# Swapping side chains on a minibinder for a STAS/SEC14 protein

The target is a STAS/SEC14 domain-containing protein from an Anaerolineae bacterium, possibly just one domain of it. The binder is a helical miniprotein of 85 residues.

Target: MGYSIQWDNAEKTVILQQYMDKPDKDDLYNLAKESARLLASVSHTVHIIIDEQGNRLNLNAVDIKHLEDLVPINQGVVVVIVRKSDLTYKKFLENAGKKLGPKAFKETAYAATLEEARHFLQEQFVLQYP

Starting binder: DDIEELVLALAIDLFFAQANEILARTGDDLDAISREELEREFQRAKRRKIRERGGSFSTEFLERFIKRVDELIPEFVETVEEARQ

Here is the predicted structure of the unmutated complex.
């Protein structure tokens, strides 16, 4: 299994998604579907941390349109954990992706580590950890 | 406009494919390519797509495709340049 997904805090306001071992497009879609199911299980806004762990998936227009259809109404900010060397590509991907998937790429933020991602969310929102 | 949606999807695919080719060449580092080379790569990708697929496009589709790609090239070059800052 090329990913993990779980609630990142006890109050269920943040989901942590992690790619583990050479993820493929099936992993991308299954992760998005599971994420949507978790977000649907609560009525409040849920933020997402995505840790790609140096993995890269080659997205195309069809992929982005499919992901756009899976975005739940209560999805908040997405924080993507990226290495510095990947940041430029991720910003290019975000700009290009917004043209086909404005909900999927809406309010994307970047962090270098999981700790930074959690801190960013705590600074921006009233959240409780653990 | 259904035509514009298809034009945009094809244009975005062109840019994704070319960016992935660049990453494969630079060892996964988009910062390794100069602004001028990046623009040349996107222009080359445009010409290649026109050469390979242009005969199967209607005149209107081809004109819209070229216009959209020409608009997006400077935008994406600037996105990359700004991200390096």
């Amino acid at each position: 299994m090329g990913y993990s997904i779980q609630w990142d805090n006890a109050e269920k306001t943040v989901i942590l998604q992690q790619y583990m071992d050479k993820p493929d497009k099936d992993d991308l879609y299954n992760l998005a579907k599971e994420s949507a199911r978790l977000l649907a299980s609560v009525s409040h806004t849920v933020h997402i941390i995505i840790d790609e762990q140096g993995n890269r998936l080659n997205l195309n227009a069809v992929d982005i349109k499919h992901l756009e259809d899976l975005v739940p109404i209560n999805q908040g900010v997405v924080v993507v954990i990226v290495r510095k060397s990947d940041l430029t590509y991720k910003k290019f991907l975000e700009n290009a992706g917004k043209k086909l998937g404005p909900k999927a790429f809406k309010e994307t933020a970047y962090a270098a580590t999981l700790e930074e991602a959690r801190h960013f969310l705590q600074e921006q929102f009233v959240l409780q950890y653990p | 406009d259904d035509i514009e949606e298809l034009v945009l999807a094809l244009a975005i695919d062109l840019f994704f494919a070319q960016a992935n080719e660049i990453l494969a060449r630079t060892g996964d580092d988009l910062d390794a390519i100069s602004r001028e080379e990046l623009e040349r790569e996107f222009q080359r990708a445009k010409r290649r797509k026109i050469r390979e697929r242009g005969g199967s496009f209607s005149t209107e589709f081809l004109e819209r495709f070229i216009k959209r790609v020409d608009e997006l090239i400077p935008e994406f070059v600037e996105t990359v340049e700004e991200a390096r800052q």

The site spans the target's helical stretch from Ser85 to Leu100, a loop from Arg56 to Asn60, and the helix beginning at Ala61. Hydrophobic target residues such as Phe92, Ala96 and Leu100 lie among charged ones such as Arg56, Lys91 and Lys99. The starting binder meets them with helix 1, the loop after it, and helix 3.

All structures and outcomes here are computed, and none has been measured. Each variant is built on and compared with the baseline, the best design so far.

## 1. What does Thr79Ile/Ala83Asp do?

Predicted affinity decreases sharply. In binder helix 3, Ile79 trades threonine's hydrogen bond to target Asn95 for added contact with Lys91 and Phe92. Asp83 forms a hydrogen bond and a salt bridge with target Thr88 and Lys91, where alanine simply nestled. New bonds evidently don't guarantee a gain, and the starting design remains the baseline.

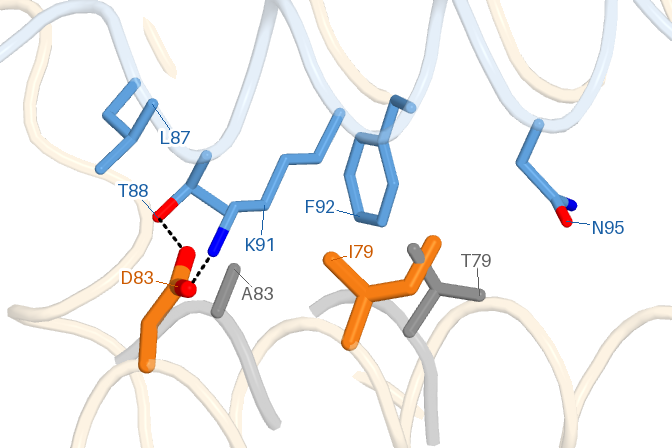
Thr79Ile/Ala83Asp beside target Thr88, Lys91, Phe92 and Asn95, with old side chains gray, new ones orange and target residues blue. Throughout, dashed lines are the polar contacts of just the one model drawn; the description keeps to bonds found in a majority of the models.

## 2. How does Asp13Ser/Phe76Met fare?

This variant is predicted to bind worse and is dropped. Ser13, in binder helix 1, keeps aspartate's hydrogen bond to the backbone of target Ala61. In helix 3, Met76 still meets target Phe92 and Ala96 but loses Asn95 and Lys99. A flexible chain may cover this surface less well than a ring.

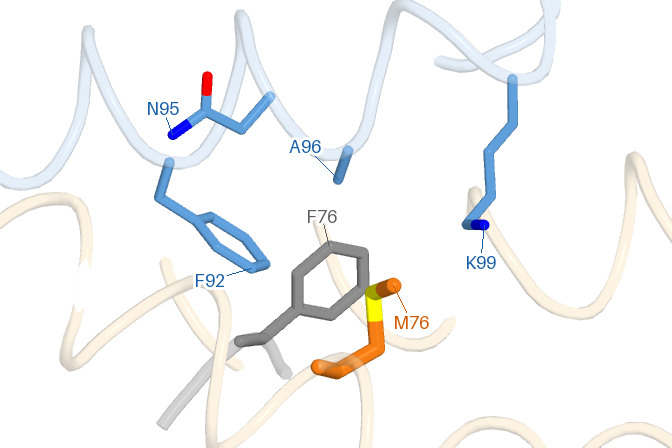
Phe76Met with target Phe92, Asn95, Ala96 and Lys99.

## 3. What comes of Phe76Leu/Ala83Asp?

Predicted binding is reduced. Binder Leu76 retains the ring's contacts except for target Lys99, while Asp83 bonds to target Thr88 and Lys91 and also reaches Leu87. The smaller hydrophobe, the added charge or both could be responsible, and neither is kept.

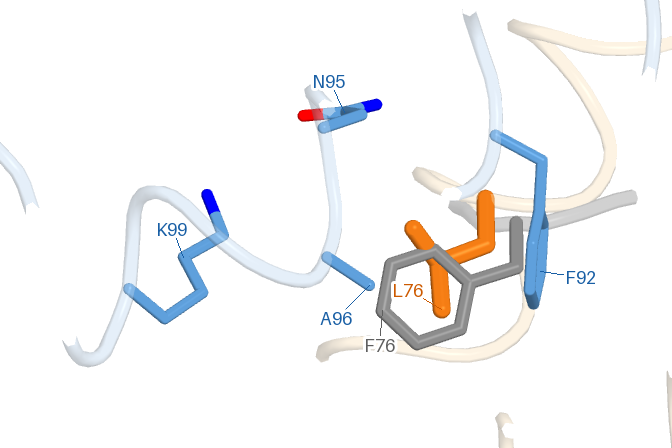
Phe76Leu with target Phe92, Asn95, Ala96 and Lys99.

## 4. Where does Leu23Trp/Asp31Tyr lead?

The pair is expected to hurt badly and is set aside. Trp23 in binder helix 1 touches target Arg56 and Tyr89 as leucine did, and Tyr31 in the loop preserves the hydrogen bond to target Thr88. Binder Leu30 loses target Tyr89, perhaps crowded by the new rings, but the contacts hardly explain so large a drop.

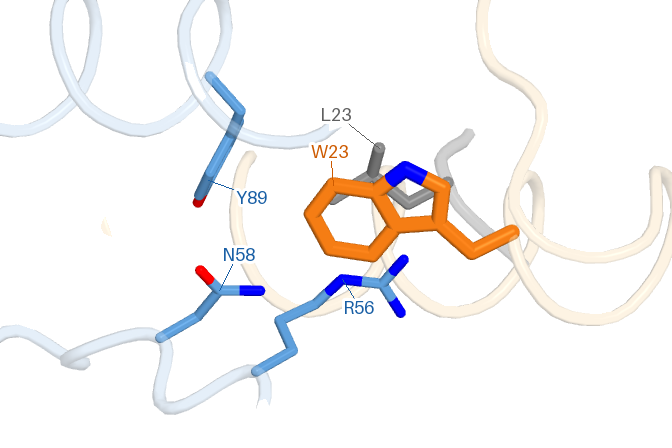
Leu23Trp near target Arg56, Asn58 and Tyr89.

## 5. What happens with Glu75Asp/Thr79Ile?

It is predicted to bind far worse, so the baseline stands. Glu75 in binder helix 3 has a hydrogen bond to target Asn95 and a salt bridge to Lys99. Aspartate, one carbon shorter, holds neither. Ile79 again gives up its own bond to target Asn95 for broader packing, so that amide loses both binder partners.

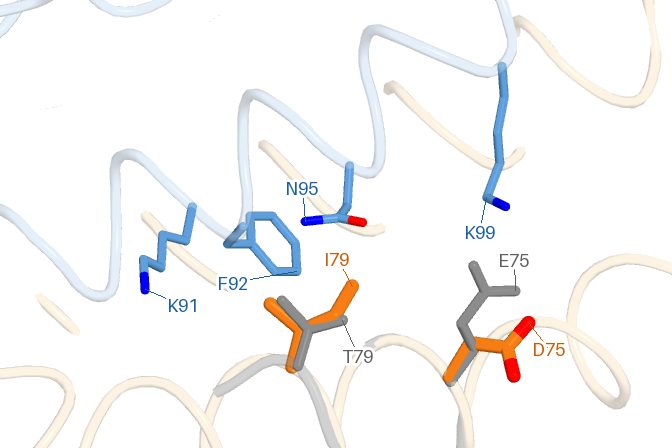
Glu75Asp/Thr79Ile with target Lys91, Phe92, Asn95 and Lys99.

## 6. How about Ala19Lys/Leu72Asn?

Predicted affinity decreases steeply, and the variant is discarded. In the baseline, Ala19 of helix 1 rests against target Phe92, and Leu72 of helix 3 lies along target Lys99. Polar replacements plausibly spoil these nonpolar contacts, but the variant cannot be placed reliably on the target, so its contacts are unknown.

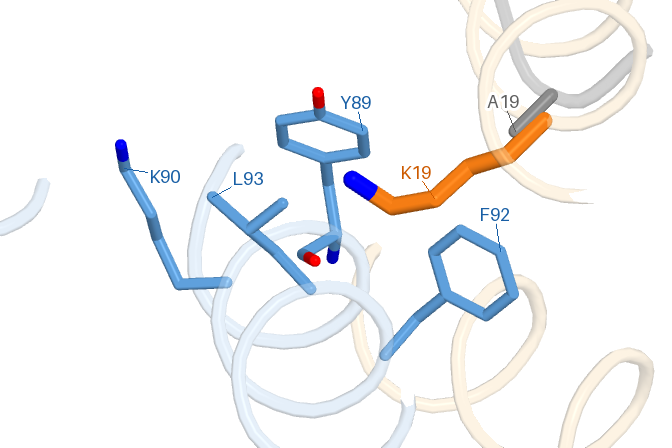
Ala19Lys overlaid on the baseline pose, near target Tyr89, Lys90, Phe92 and Leu93.

## 7. What does Phe16Leu/Asn20Asp do?

Predicted binding is improved, making this the new baseline. Both swaps sit in binder helix 1. Leu16 keeps target Asn60, Phe92 and Ala96 while giving up Leu59, Ile64 and Leu93. Asp20 retains the hydrogen bond to target Asn58 and now also presses against it.

Binder Leu30 and Phe42 gain contact with target Phe92, although the hydrogen bonds to target Asn95 disappear. The smaller leucine may let the binder settle around Phe92, but either swap could be behind the gain.

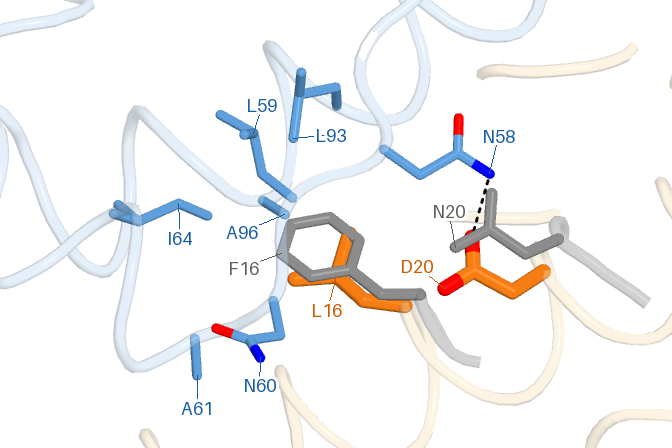
Phe16Leu/Asn20Asp with target Asn58, Leu59, Asn60, Ile64, Leu93 and Ala96.

## 8. How does Phe76Leu/Ala83Asp fare on this baseline?

Again it is predicted to bind worse, and it is left behind. Binder Leu76 touches the same target residues as the ring, namely Phe92, Asn95 and Ala96, and Asp83 adds its bonds to target Thr88 and Lys91. Those bonds may not repay the cost of stripping water from a carboxylate.

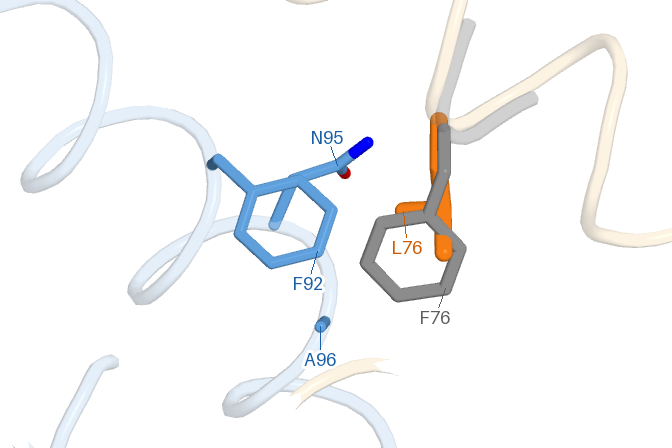
Phe76Leu beside target Phe92, Asn95 and Ala96.

## 9. What follows from Val80Ala/Ala83Asp?

Predicted binding is greatly reduced, and neither swap stays. Trimming Val80 in binder helix 3 preserves contact with target Phe92 but loses Thr88. Asp83 pairs with target Lys91 and replaces alanine's packing against Thr88 with a hydrogen bond. The loss of nonpolar cover over that threonine may be costly.

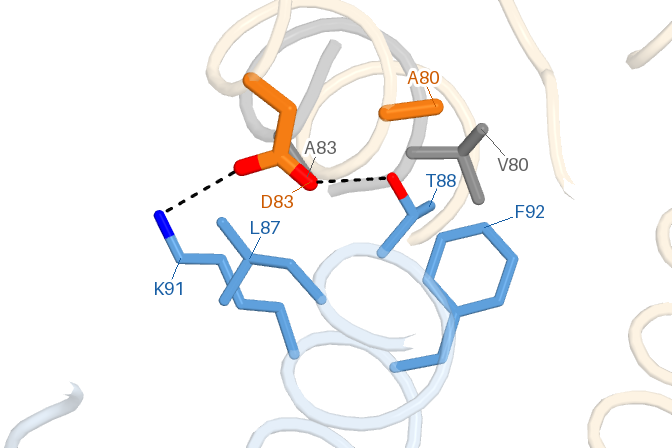
Val80Ala/Ala83Asp with target Leu87, Thr88, Lys91 and Phe92.

## 10. What about Ala24Arg/Ala83Asp?

These swaps are expected to hurt considerably and are rejected. Position 24 in binder helix 1 has no lasting target contact before or after. Asp83 sits against target Thr88 and Lys91 as alanine did, this time with no bonds to offset its charge. Binder Val80 also loses target Phe92.

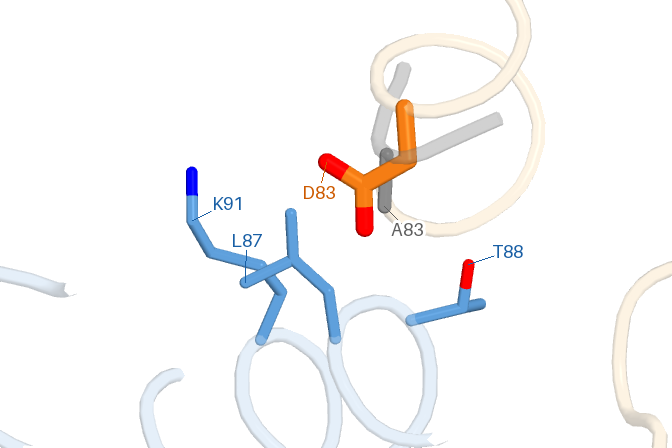
Ala83Asp near target Leu87, Thr88 and Lys91.

## 11. Where does Ile3Glu/Ala24Arg lead?

Predicted binding is essentially unchanged, and the baseline stays. Neither position in binder helix 1 steadily engages the target, with old or new side chains. Since Arg24 seems tolerated here, Asp83 is the likelier cause of the previous variant's decline.

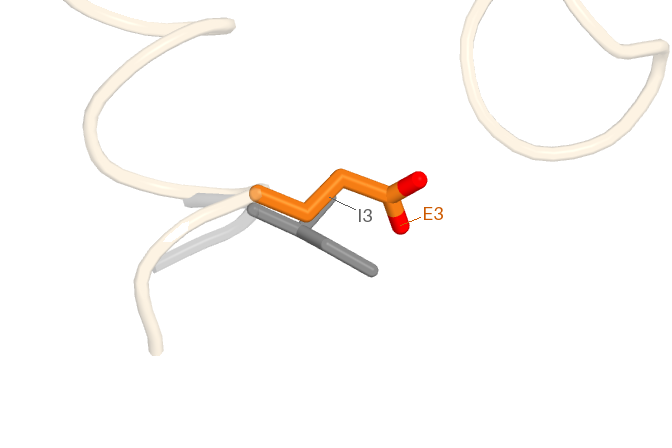
Ile3Glu, with no target residue close enough to draw.

## 12. What happens with Leu16Asn/Thr79Gln?

Predicted affinity decreases, so both swaps go. Binder Asn16 leaves target Asn60, Phe92 and Ala96, instead touching Asn58 and hydrogen bonding to Tyr89 and the Leu59 backbone. Position 79 moves from target Lys91 to Phe92. The pose shifts too, pulling binder Ile12 off target Ala96, Lys99 and Leu100. A hydrophobe at 16 may hold helix 1 in register.

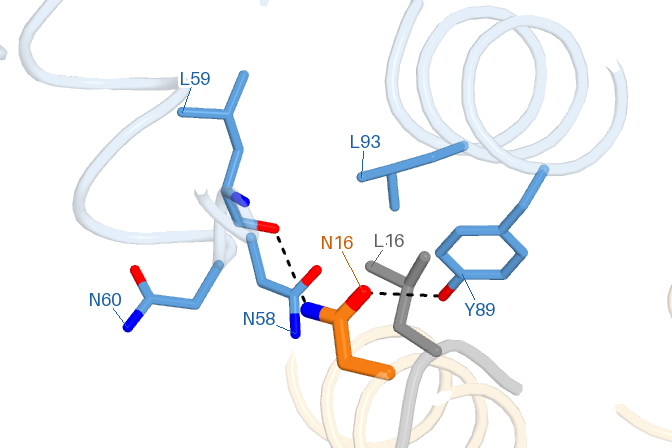
Leu16Asn with target Asn58, Leu59, Asn60, Tyr89 and Leu93, the old binder overlaid on the new pose.

## 13. How does Leu30Ala/Phe76Leu turn out?

The variant is predicted to bind much worse and is dropped. Leu30 reaches from the binder loop to target Thr88, Tyr89 and Phe92, whereas alanine only grazes Thr88. Binder Leu76 also loses target Phe92. Uncovering that ring from both positions probably contributes to the fall.

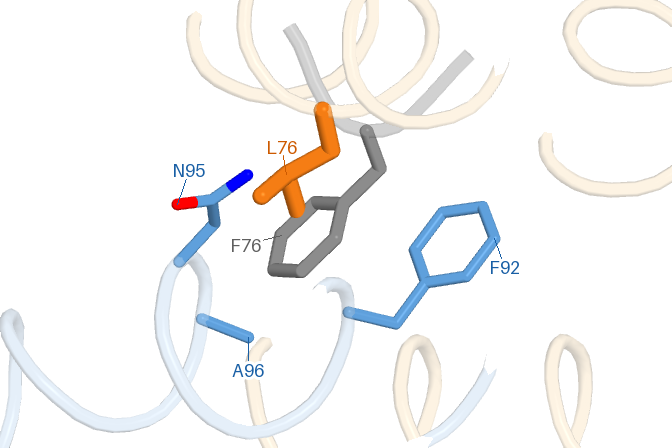
Phe76Leu shown with target Phe92, Asn95 and Ala96.

## 14. What comes of Ile12Ala/Phe76Met?

Predicted binding is strongly reduced, leaving the baseline in place. Ile12 in binder helix 1 spans target Ala96, Lys99 and Leu100, but alanine reaches only Leu100. Met76 keeps the ring's partners. Lost hydrophobic bulk at 12 is a plausible cause, though methionine may share the blame.

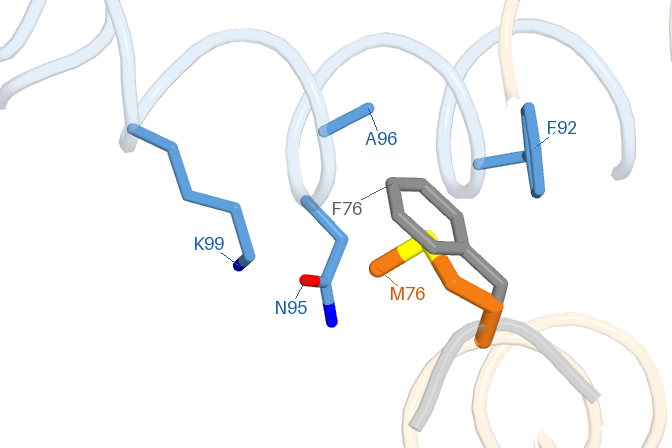
Phe76Met beside target Phe92, Asn95, Ala96 and Lys99.

## 15. What does Glu4Asp/Phe15Ala do?

Predicted affinity stays about level, and the swaps are not carried forward. In binder helix 1, neither acid at position 4 has a steady partner, and Ala15 touches target Phe92 as phenylalanine did. The large ring at 15 appears dispensable despite lying at the interface.

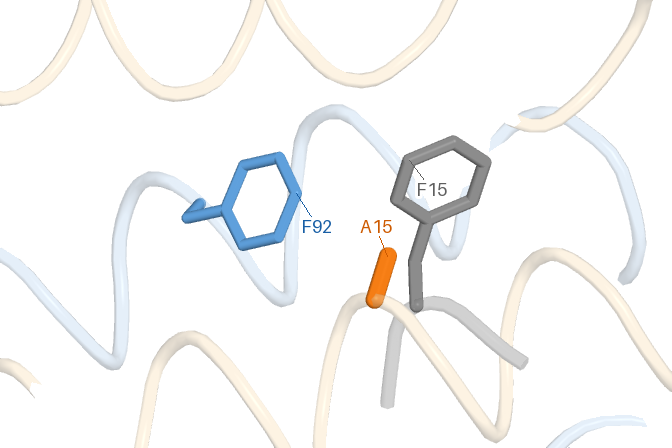
Phe15Ala next to target Phe92.

## 16. How about Ala9Phe/Asp13Ser?

This pair is predicted to bind better and becomes the baseline. Ala9 in binder helix 1 only brushes the target, while phenylalanine lies against target Ala61, Val62 and Lys65. Ser13 loses the hydrogen bond to the backbone of target Ala61. The ring plausibly fills an underused hydrophobic patch, though its effect is not separated from serine's.

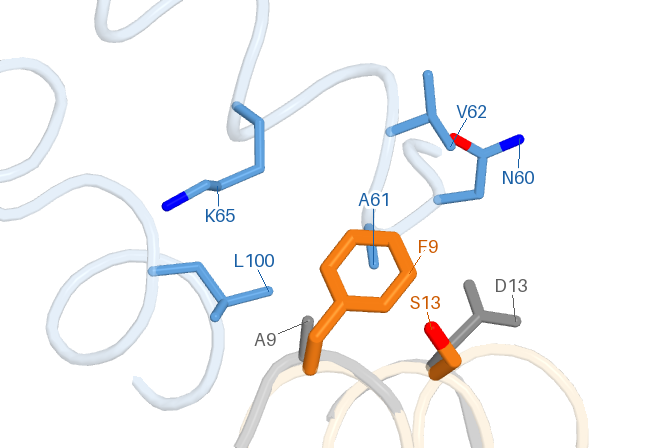
Ala9Phe/Asp13Ser with target Asn60, Ala61, Val62, Lys65 and Leu100.

## 17. What follows from Ser13Phe/Glu75Ala?

The combination is expected to hurt and is not kept. Binder Phe13 makes fuller contact with target Ala61 than serine does. Ala75, however, gives up glutamate's contact with target Asn95 and salt bridge to Lys99. As with Glu75Asp, losing that charge pair may matter.

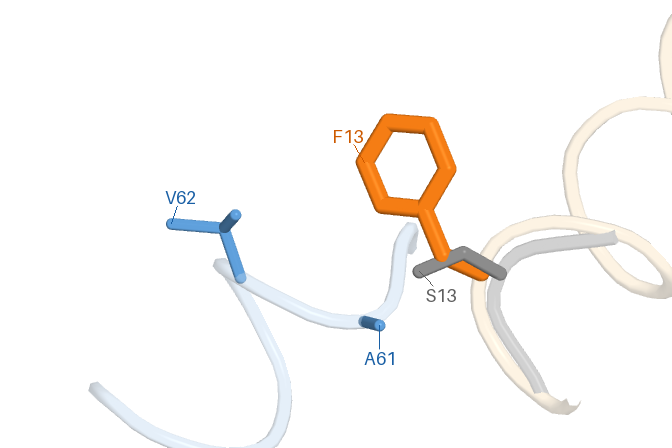
Ser13Phe near target Ala61 and Val62.

## 18. How does Leu30Gln/Phe76Leu fare?

Predicted affinity decreases heavily, and the baseline holds. Polar Gln30 in the binder loop keeps none of leucine's contacts with target Thr88, Tyr89 and Phe92, while Leu76 retains the ring's partners. Together with the Leu30Ala variant, this suggests that the loop needs a sizeable hydrophobe, although both variants also carry Phe76Leu.

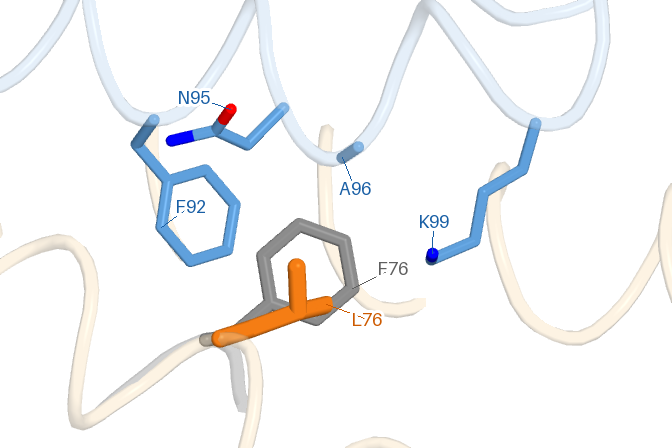
Phe76Leu alongside target Phe92, Asn95, Ala96 and Lys99.

## What does this target want from a binder?

The best design is variant 16, which carries Ala9Phe/Asp13Ser/Phe16Leu/Asn20Asp. It is predicted to bind far better than the start, and its interface is modelled with confidence.

Final binder: DDIEELVLFLAISLFLAQADEILARTGDDLDAISREELEREFQRAKRRKIRERGGSFSTEFLERFIKRVDELIPEFVETVEEARQ

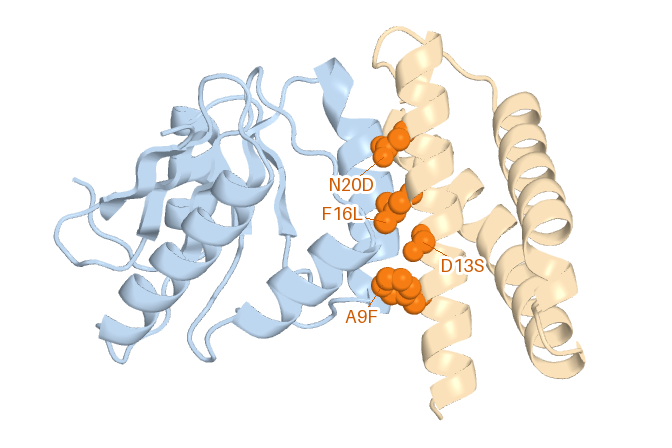
The final complex, with the target pale blue, the binder pale orange and side chains that differ from the start as orange spheres.

The predictions favor hydrophobic cover along the target helix from Thr88 to Leu100, centered on Phe92. On the binder, that means Ile12 and Leu16 in helix 1, Leu30 in the loop, and Phe76 and Val80 in helix 3, with Phe9 extending the surface to target Ala61, Val62 and Lys65. Size seems to depend on position: the best design has leucine at 16, yet every variant with leucine or methionine at 76 falls behind.

Around this core, the favored design has binder Asp20 hydrogen bonded to target Asn58, Asp31 bonded to target Thr88, and Glu75 long enough to reach target Lys99. It also keeps threonine at 79 and small alanines at 19 and 83. Binder positions 3, 4, 15 and 24 appear tolerant of the swaps tried.

The predictions argue against aspartate at 83, even with a salt bridge, against shrinking binder residues 12, 30, 75 or 80, and against polar replacements at 16, 19, 30 or 72. Adding large rings at 23 and 31 together is also disfavored. Because every variant changes two residues, each preference at a single position remains an inference.